Side-chain substitutions in a nanobody against a 2Fe-2S ferredoxin

Target, a 2Fe-2S ferredoxin: MPKVIFLPNEDFCPEGMVVDAATGDNLLEVAHNAGVEIHHACDGSCACTTCHVIVREGFDSLNETSDQEEDMLDKAWGLEMDSRLSCQCVVGNEDLVVEIPKYNLNHANEAAH

Starting nanobody, numbered sequentially along the chain: EVQLVESGGGVVQPGRSLRLSCAASGFSLGLYIMSWVRQAPGKGLEWIGDISPLEKTRYNPSLKSLVTISRDDSTNTLYLQMNSLRAEDTAIYYCAKHLGYGSREYDLWGKGTLVTVSS

Co-folded model of the target and the binder:
Amino acid sequence: MPKVIFLPNEDFCPEGMVVDAATGDNLLEVAHNAGVEIHHACDGSCACTTCHVIVREGFDSLNETSDQEEDMLDKAWGLEMDSRLSCQCVVGNEDLVVEIPKYNLNHANEAAH
Amino acid sequence: EVQLVESGGGVVQPGRSLRLSCAASGFSLGLYIMSWVRQAPGKGLEWIGDISPLEKTRYNPSLKSLVTISRDDSTNTLYLQMNSLRAEDTAIYYCAKHLGYGSREYDLWGKGTLVTVSS
């Protein structure tokens, strides 16, 4: 079973989290089922950046990014080469190390009703 | 309490091998980049290598063939295997926790364990 390691993050998982997942699982759902409440303002529809994560290890095992995801990621605060929208990520055959951005300002724009 | 405690140091003859341990408490080693660093008498700190959450290792090129870093998550313990020890390997050996993934800054250090390589 592929393992997903959520790195420590003061807001979402202060001590980090290690989760067993299955190939084909949605990464945002894996996080939420484990109590790592990554934001999802657009309810996973790839219309916002609030589920932005950085995949530090295992990036190449994930499904390819769609054009829609890439366009949306270009608007993300704190974008890195390994950035993905967790709602668009499908767990593959390899273990993952996932970082939630430390200063995730993507959420601040959505919260400002 | 969050801490790192090294052990396994001592006096060893040149050419021998030694394994150092670093016991972590208060956090899980497998969630951080962890390094081994040493300081020879009168010298600065020298990075030996590190290990990632998925156990990917990197080493100081000058030491790569002589050392191996490993981790046992069930005991929350980090290891440094050193082979073909030489007099210049005499140092205090520390384990250190990186501030974050991709950071080269450390926010927690062990007390160190002394290794003396002497004939």

Every structure and outcome here is a computed prediction, and none has been measured.

1. The nanobody's Tyr32, in CDR1, rests against the target's Pro8. What is the effect of Tyr32 to Met? Prediction: The variant ranks lower than the starting design, which remains the current lead. The model cannot place it on the target with confidence. Aromatic rings often stack well against proline, and a flexible methionine is probably a poor substitute for that flat surface.

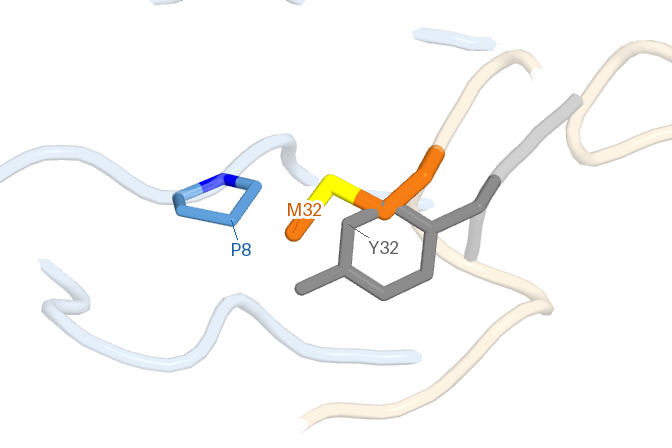
Tyr32 to Met beside the target's Pro8, with the old side chain in gray, the new one in orange and target residues in blue. These views use one predicted model apiece and draw its polar contacts as dashes; the text follows the consensus of the predictions, so the two can differ.

2. In CDR1, Leu31 touches the target's Pro8 and Gly16, and Tyr32 also meets Pro8. In CDR3, Tyr101 lies against the target's Leu7, Arg56, Glu57 and Val97 and hydrogen-bonds to Glu57. How do Leu31 to Ile, Tyr32 to Ala and Tyr101 to Phe fare together? Prediction: They are predicted to diminish binding greatly. No reliable complex emerges. Losing the ring at 32 or the hydroxyl at 101 could be responsible, but the substitutions cannot be judged separately.

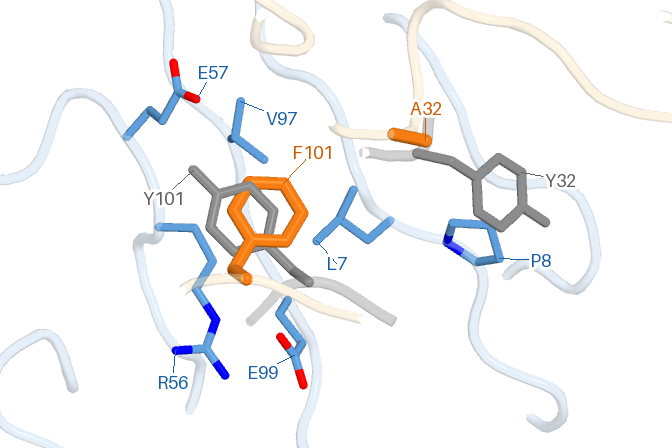
Tyr101 to Phe and Tyr32 to Ala, with the target's Leu7, Pro8, Arg56, Glu57 and Val97.

3. In CDR2, Ser52 hydrogen-bonds to the target's Glu57, and Leu54 nestles among the target's Ile5, Glu57, Asp95, Leu96 and Val97. What if Ser52 to Lys and Leu54 to Tyr accompany Leu31 to Asn, beside the target's Pro8 and Gly16? Prediction: This variant is far inferior to the current lead by the score. Its placement is uncertain. Lysine might seem a natural partner for glutamate, but it and tyrosine may be too large here, while asparagine gives up nonpolar surface.

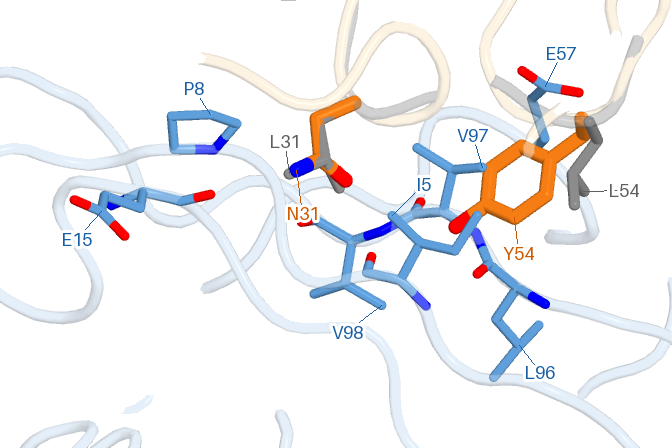
Leu54 to Tyr and Leu31 to Asn, overlaid on the earlier design's pose near the target's Ile5, Pro8, Glu57 and Val97.

4. What does Leu31 to Ala do alone, shortening the side chain that meets the target's Pro8 and Gly16? Prediction: The nanobody is predicted to bind much worse. The model finds no convincing way to dock it. Alanine is nonpolar too, so the loss suggests that position 31 needs enough bulk to reach the target's loops.

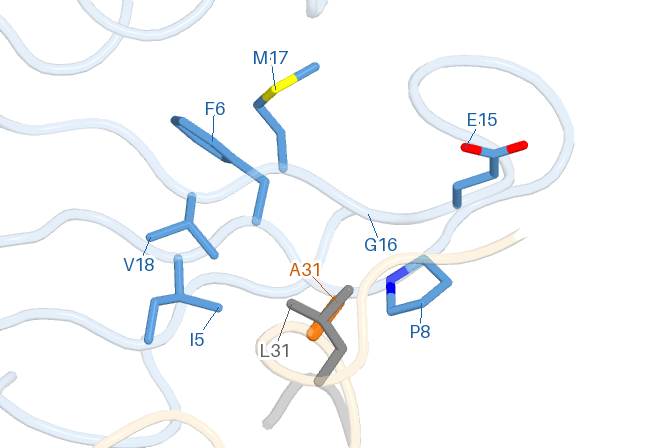
Leu31 to Ala, with the target's Ile5, Pro8, Gly16, Met17 and Val18.

5. The binder's Ser52 offers its hydroxyl to the target's Glu57. How does Ser52 to Ala compare with the current lead? Prediction: It ranks lower. The bound arrangement is unresolved, but because only the hydroxyl is removed, the missing hydrogen bond is the likeliest cause.

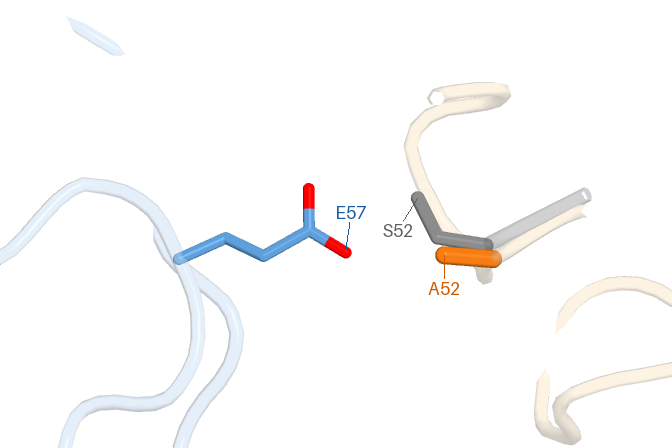
Ser52 to Ala beside the target's Glu57.

6. Pro53, in CDR2, only grazes the target's Ile5, Leu7, Glu57 and Val97. What follows from Pro53 to Met? Prediction: The substitution is predicted to diminish binding sharply. There is no dependable structure from which to read new contacts. Proline restricts the backbone and may hold the neighboring Ser52 and Leu54 in position, or there may simply be too little room for methionine.

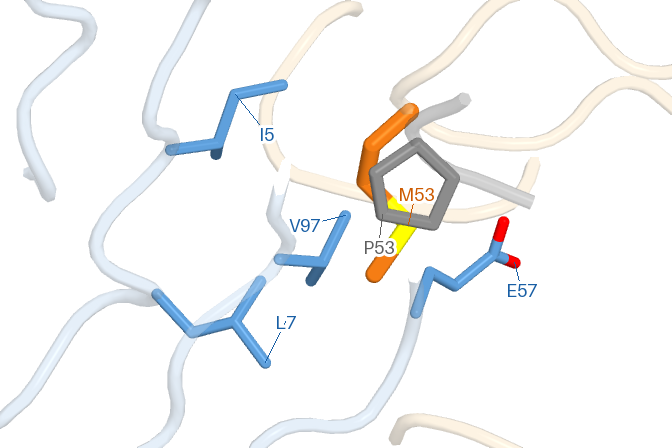
Pro53 to Met, with the target's Ile5, Leu7, Glu57 and Val97.

7. The binder's Ser52 and Tyr101 both hydrogen-bond to the target's Glu57, while Leu54 covers the patch around the target's Ile5 and Val97. What comes of Ser52 to Val, Leu54 to His and Tyr101 to Asn? Prediction: The combination ranks far lower. Its position on the target is left in doubt. Both hydroxyls that serve Glu57 are gone and a more polar ring replaces leucine, any of which could contribute.

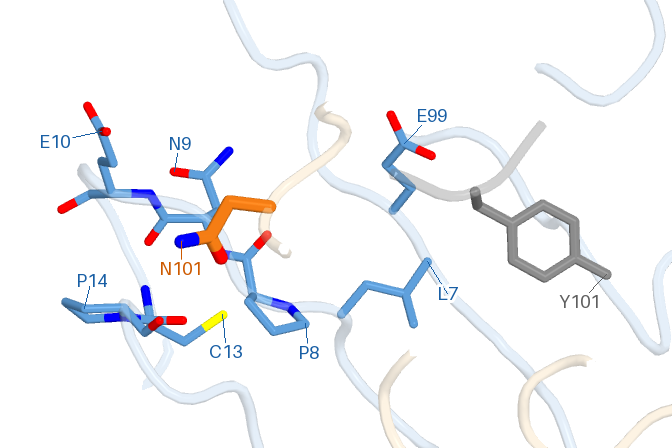
Tyr101 to Asn, superimposed on the earlier design's pose near the target's Leu7, Pro8 and Glu99.

8. Leu31 meets the target's Pro8 and Gly16, Ser52 its Glu57, and Leu54 the patch around its Val97. What is expected of Leu31 to Ile, Ser52 to Arg and Leu54 to Ile? Prediction: The variant is predicted to bind far worse, so the starting design is still the current lead. No trustworthy docking results. Arginine may crowd the space that serine occupies, though isoleucine branches closer to the backbone than leucine and cannot be assumed harmless.

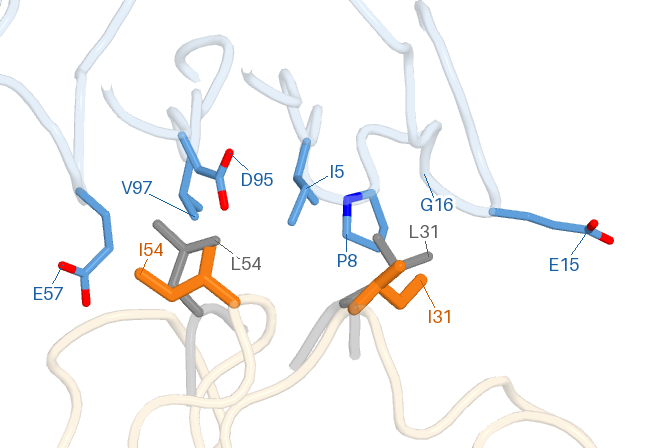
Leu54 to Ile and Leu31 to Ile, with the target's Ile5, Pro8, Gly16, Glu57 and Val97.

9. Leu31 lies against Pro8 and Gly16 in the target's loops. What is the effect of Leu31 to Phe? Prediction: The variant ranks far higher and becomes the current lead. Phe31 keeps those contacts and extends to the target's Ile5, Met17 and Val18. The broad ring probably buries more of this largely nonpolar surface, which fits the order of the single substitutions: alanine below leucine, and phenylalanine above it.

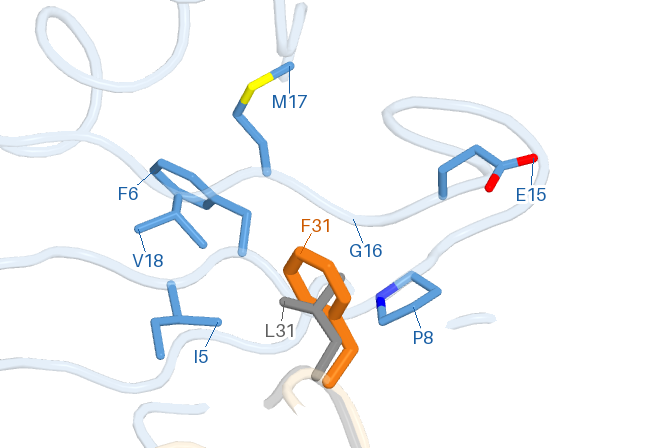
Leu31 to Phe among the target's Ile5, Pro8, Gly16, Met17 and Val18.

10. Gly30, in CDR1, has no lasting contact with the target. How does Gly30 to Ile fare? Prediction: It is predicted to boost binding, and it joins Phe31 in the current lead. Ile30 settles against the target's Ile5 and Val18. These nonpolar strand residues also meet Phe31, so the new side chain seems to enlarge the same hydrophobic cluster.

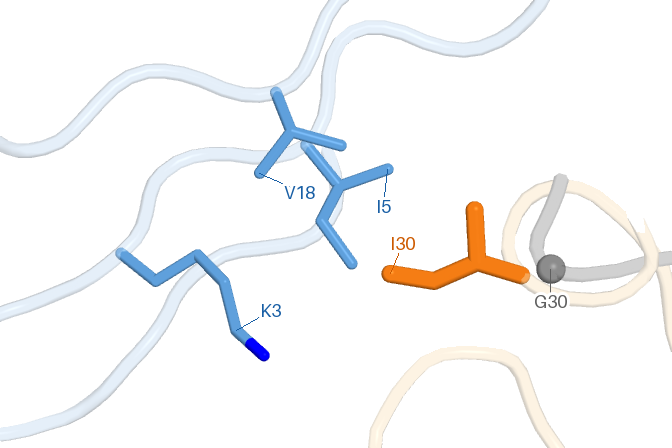
Gly30 to Ile, with the target's Lys3, Ile5 and Val18.

11. Arg58, in CDR2, also makes no consistent contact with the target. What does Arg58 to Asn do? Prediction: The variant ranks about level with the current lead, and Arg58 is retained. Asn58 does not engage the target either, which probably explains why removing the charge matters so little.

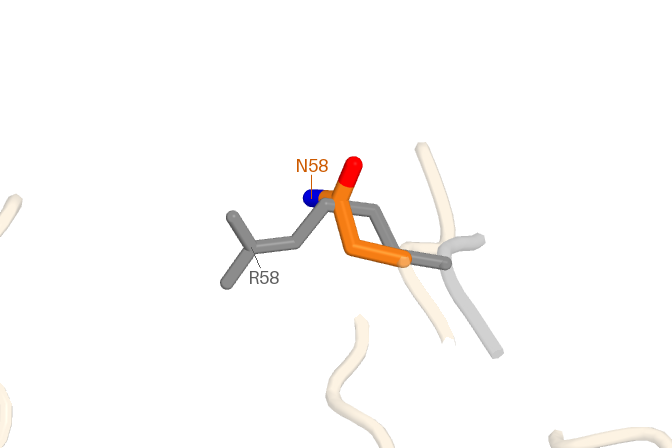
Arg58 to Asn, with no target residue near enough to be drawn.

12. In the current lead, Ile30 touches the target's Ile5 and Val18, Leu54 touches its Glu57, Asp95, Leu96 and Val97, and Lys56 of CDR2 just brushes its Glu57. What happens with Ile30 to Phe, Leu54 to Val and Lys56 to Glu? Prediction: By the score, the result is greatly inferior. The model does not settle on a binding mode. Valine may be too short, phenylalanine too bulky, or the new glutamate repelled by Glu57, and this variant cannot distinguish among them.

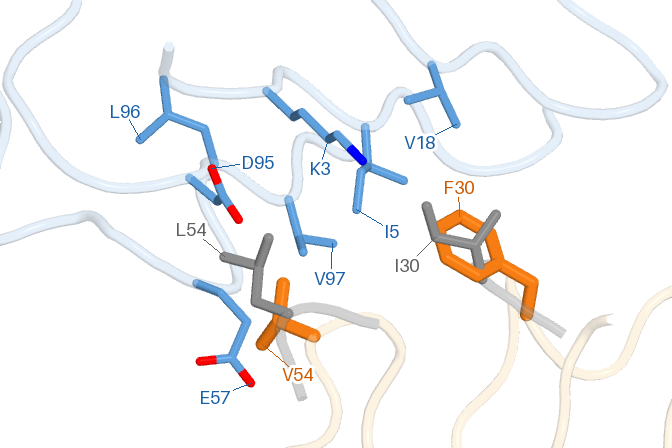
Leu54 to Val and Ile30 to Phe, with the target's Ile5, Val18, Glu57, Asp95, Leu96 and Val97.

13. Phe31 now spans the target's Ile5, Pro8 and Glu15 through Val18, while Ser52 and Tyr101 hydrogen-bond to its Glu57. How do Phe31 to Ser, Ser52 to Arg and Tyr101 to Arg compare with the current lead? Prediction: Together they rank far lower. The complex is too uncertain to interpret. Any attraction between the arginines and this acidic target apparently fails to make up for the rings and hydrogen-bonding groups replaced.

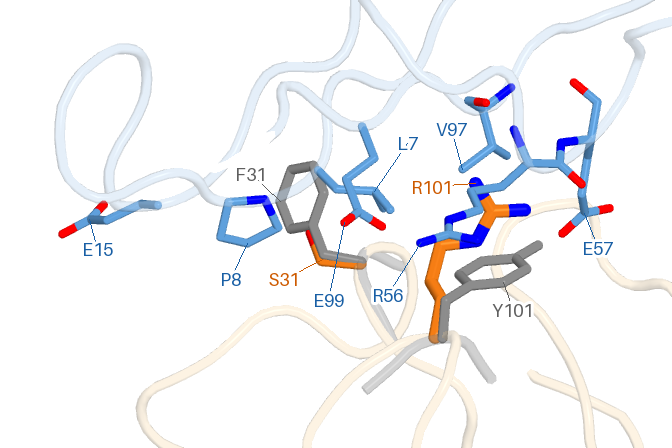
Phe31 to Ser and Tyr101 to Arg, overlaid on the earlier design's pose near the target's Leu7, Pro8, Glu15 and Glu57.

14. Ser52 hydrogen-bonds to the target's Glu57, whereas Ser28 in CDR1 and Arg104 in CDR3 have no persistent target contact. What comes of Ser28 to Leu, Ser52 to Thr and Arg104 to Pro? Prediction: The variant is superior by the score, and all three substitutions pass into the current lead. Thr52 keeps the hydrogen bond and also presses against Glu57, which gains a hydrogen bond from the backbone of the binder's Leu54. Threonine's extra methyl group may snug the loop around the glutamate. Leu28 and Pro104 remain out of steady contact but could influence loop shape, so the gain cannot be assigned to Thr52 alone.

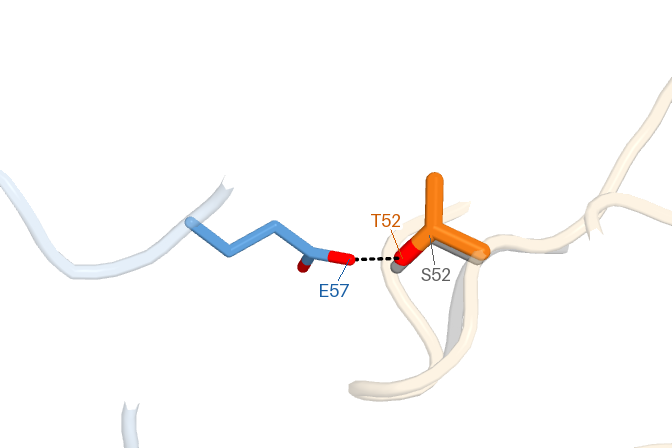
Ser52 to Thr beside the target's Glu57.

15. Ile30 now leans on the target's Ile5, Thr52 bonds to its Glu57, and Pro53 sits against its Val97. What is expected of Ile30 to Asp, Thr52 to Val and Pro53 to Leu? Prediction: This nanobody is predicted to bind much worse than the current lead. Its orientation on the target is unclear. Plausible causes include a charge beside nonpolar Ile5, the loss of proline's rigidity, and a valine that mimics threonine's shape without its hydroxyl.

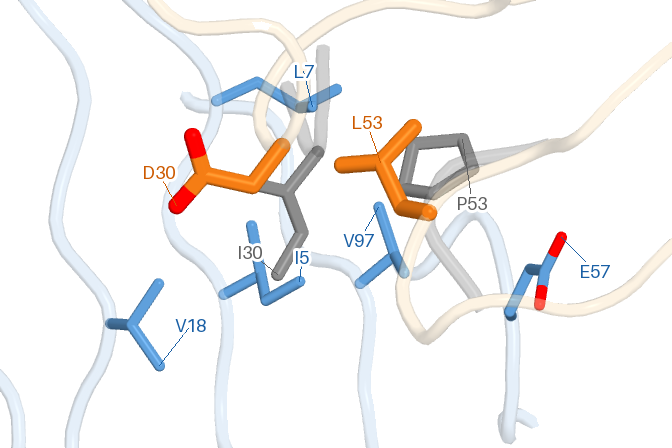
Pro53 to Leu and Ile30 to Asp, with the target's Ile5, Leu7, Val18, Glu57 and Val97.

16. Ile30 contacts the target's Ile5 and Tyr32 its Pro8, while Tyr101 lies along its Leu7, Arg56, Glu57 and Val97, hydrogen-bonding to Glu57. What follows from Ile30 to Val, Tyr32 to Ser and Tyr101 to Phe? Prediction: The variant ranks far lower, and the current lead stands. Val30 only skims Ile5 and Val18, and Ser32 has no stable contact. Phe101 keeps Leu7, Arg56 and Val97 but loses Glu57. Elsewhere, Phe31 parts from the target's Glu15 and Leu54 from its Ile5, suggesting that the smaller side chains together loosen the wider interface.

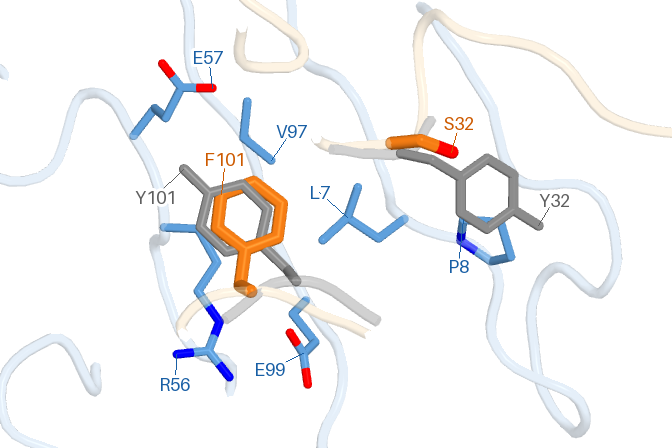
Tyr101 to Phe and Tyr32 to Ser, with the target's Leu7, Pro8, Arg56, Glu57 and Val97.

The best design overall is variant 14, which is predicted to bind far better than the starting nanobody. It carries Ser28 to Leu, Gly30 to Ile, Leu31 to Phe, Ser52 to Thr and Arg104 to Pro.

Final sequence: EVQLVESGGGVVQPGRSLRLSCAASGFLLIFYIMSWVRQAPGKGLEWIGDITPLEKTRYNPSLKSLVTISRDDSTNTLYLQMNSLRAEDTAIYYCAKHLGYGSPEYDLWGKGTLVTVSS

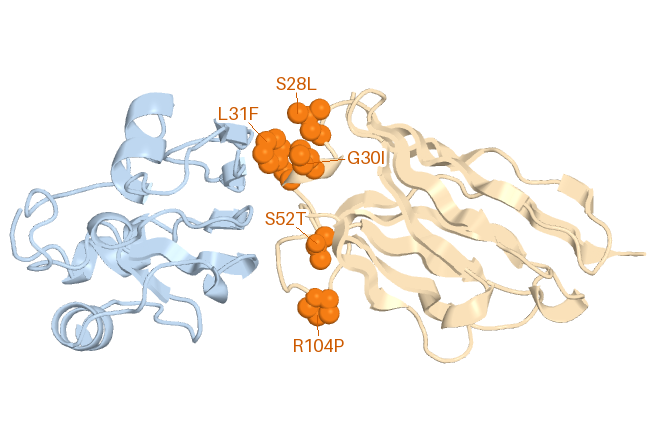
The whole final complex, with the target in pale blue, the binder in pale orange and the side chains that differ from the start as orange spheres.

Against this target, the predictions favor broad nonpolar packing from CDR1 combined with hydrogen bonds to the target's Glu57. In CDR1, that means phenylalanine at 31 across the target's Ile5, Pro8 and Glu15 through Val18, isoleucine at 30 against Ile5, and tyrosine at 32 against Pro8. Around Glu57, they favor a small hydroxyl-bearing residue at binder position 52 and proline at 53. Leu54 and Tyr101 complete the interface, each touching the target's Val97 and hydrogen-bonding to Glu57. Both look worth keeping, although they are only ever replaced alongside other residues.

The predictions disfavor shrinking position 31, removing the ring at 32 or the hydroxyl at 52, and exchanging Pro53 for a longer side chain. Combinations that put lysine or arginine at 52, arginine at 101, or an acid at 30 or 56 also rank far lower, though the blame cannot be divided. Despite the target's acidity, close fit and well-placed hydroxyls appear to count for more than added positive charge.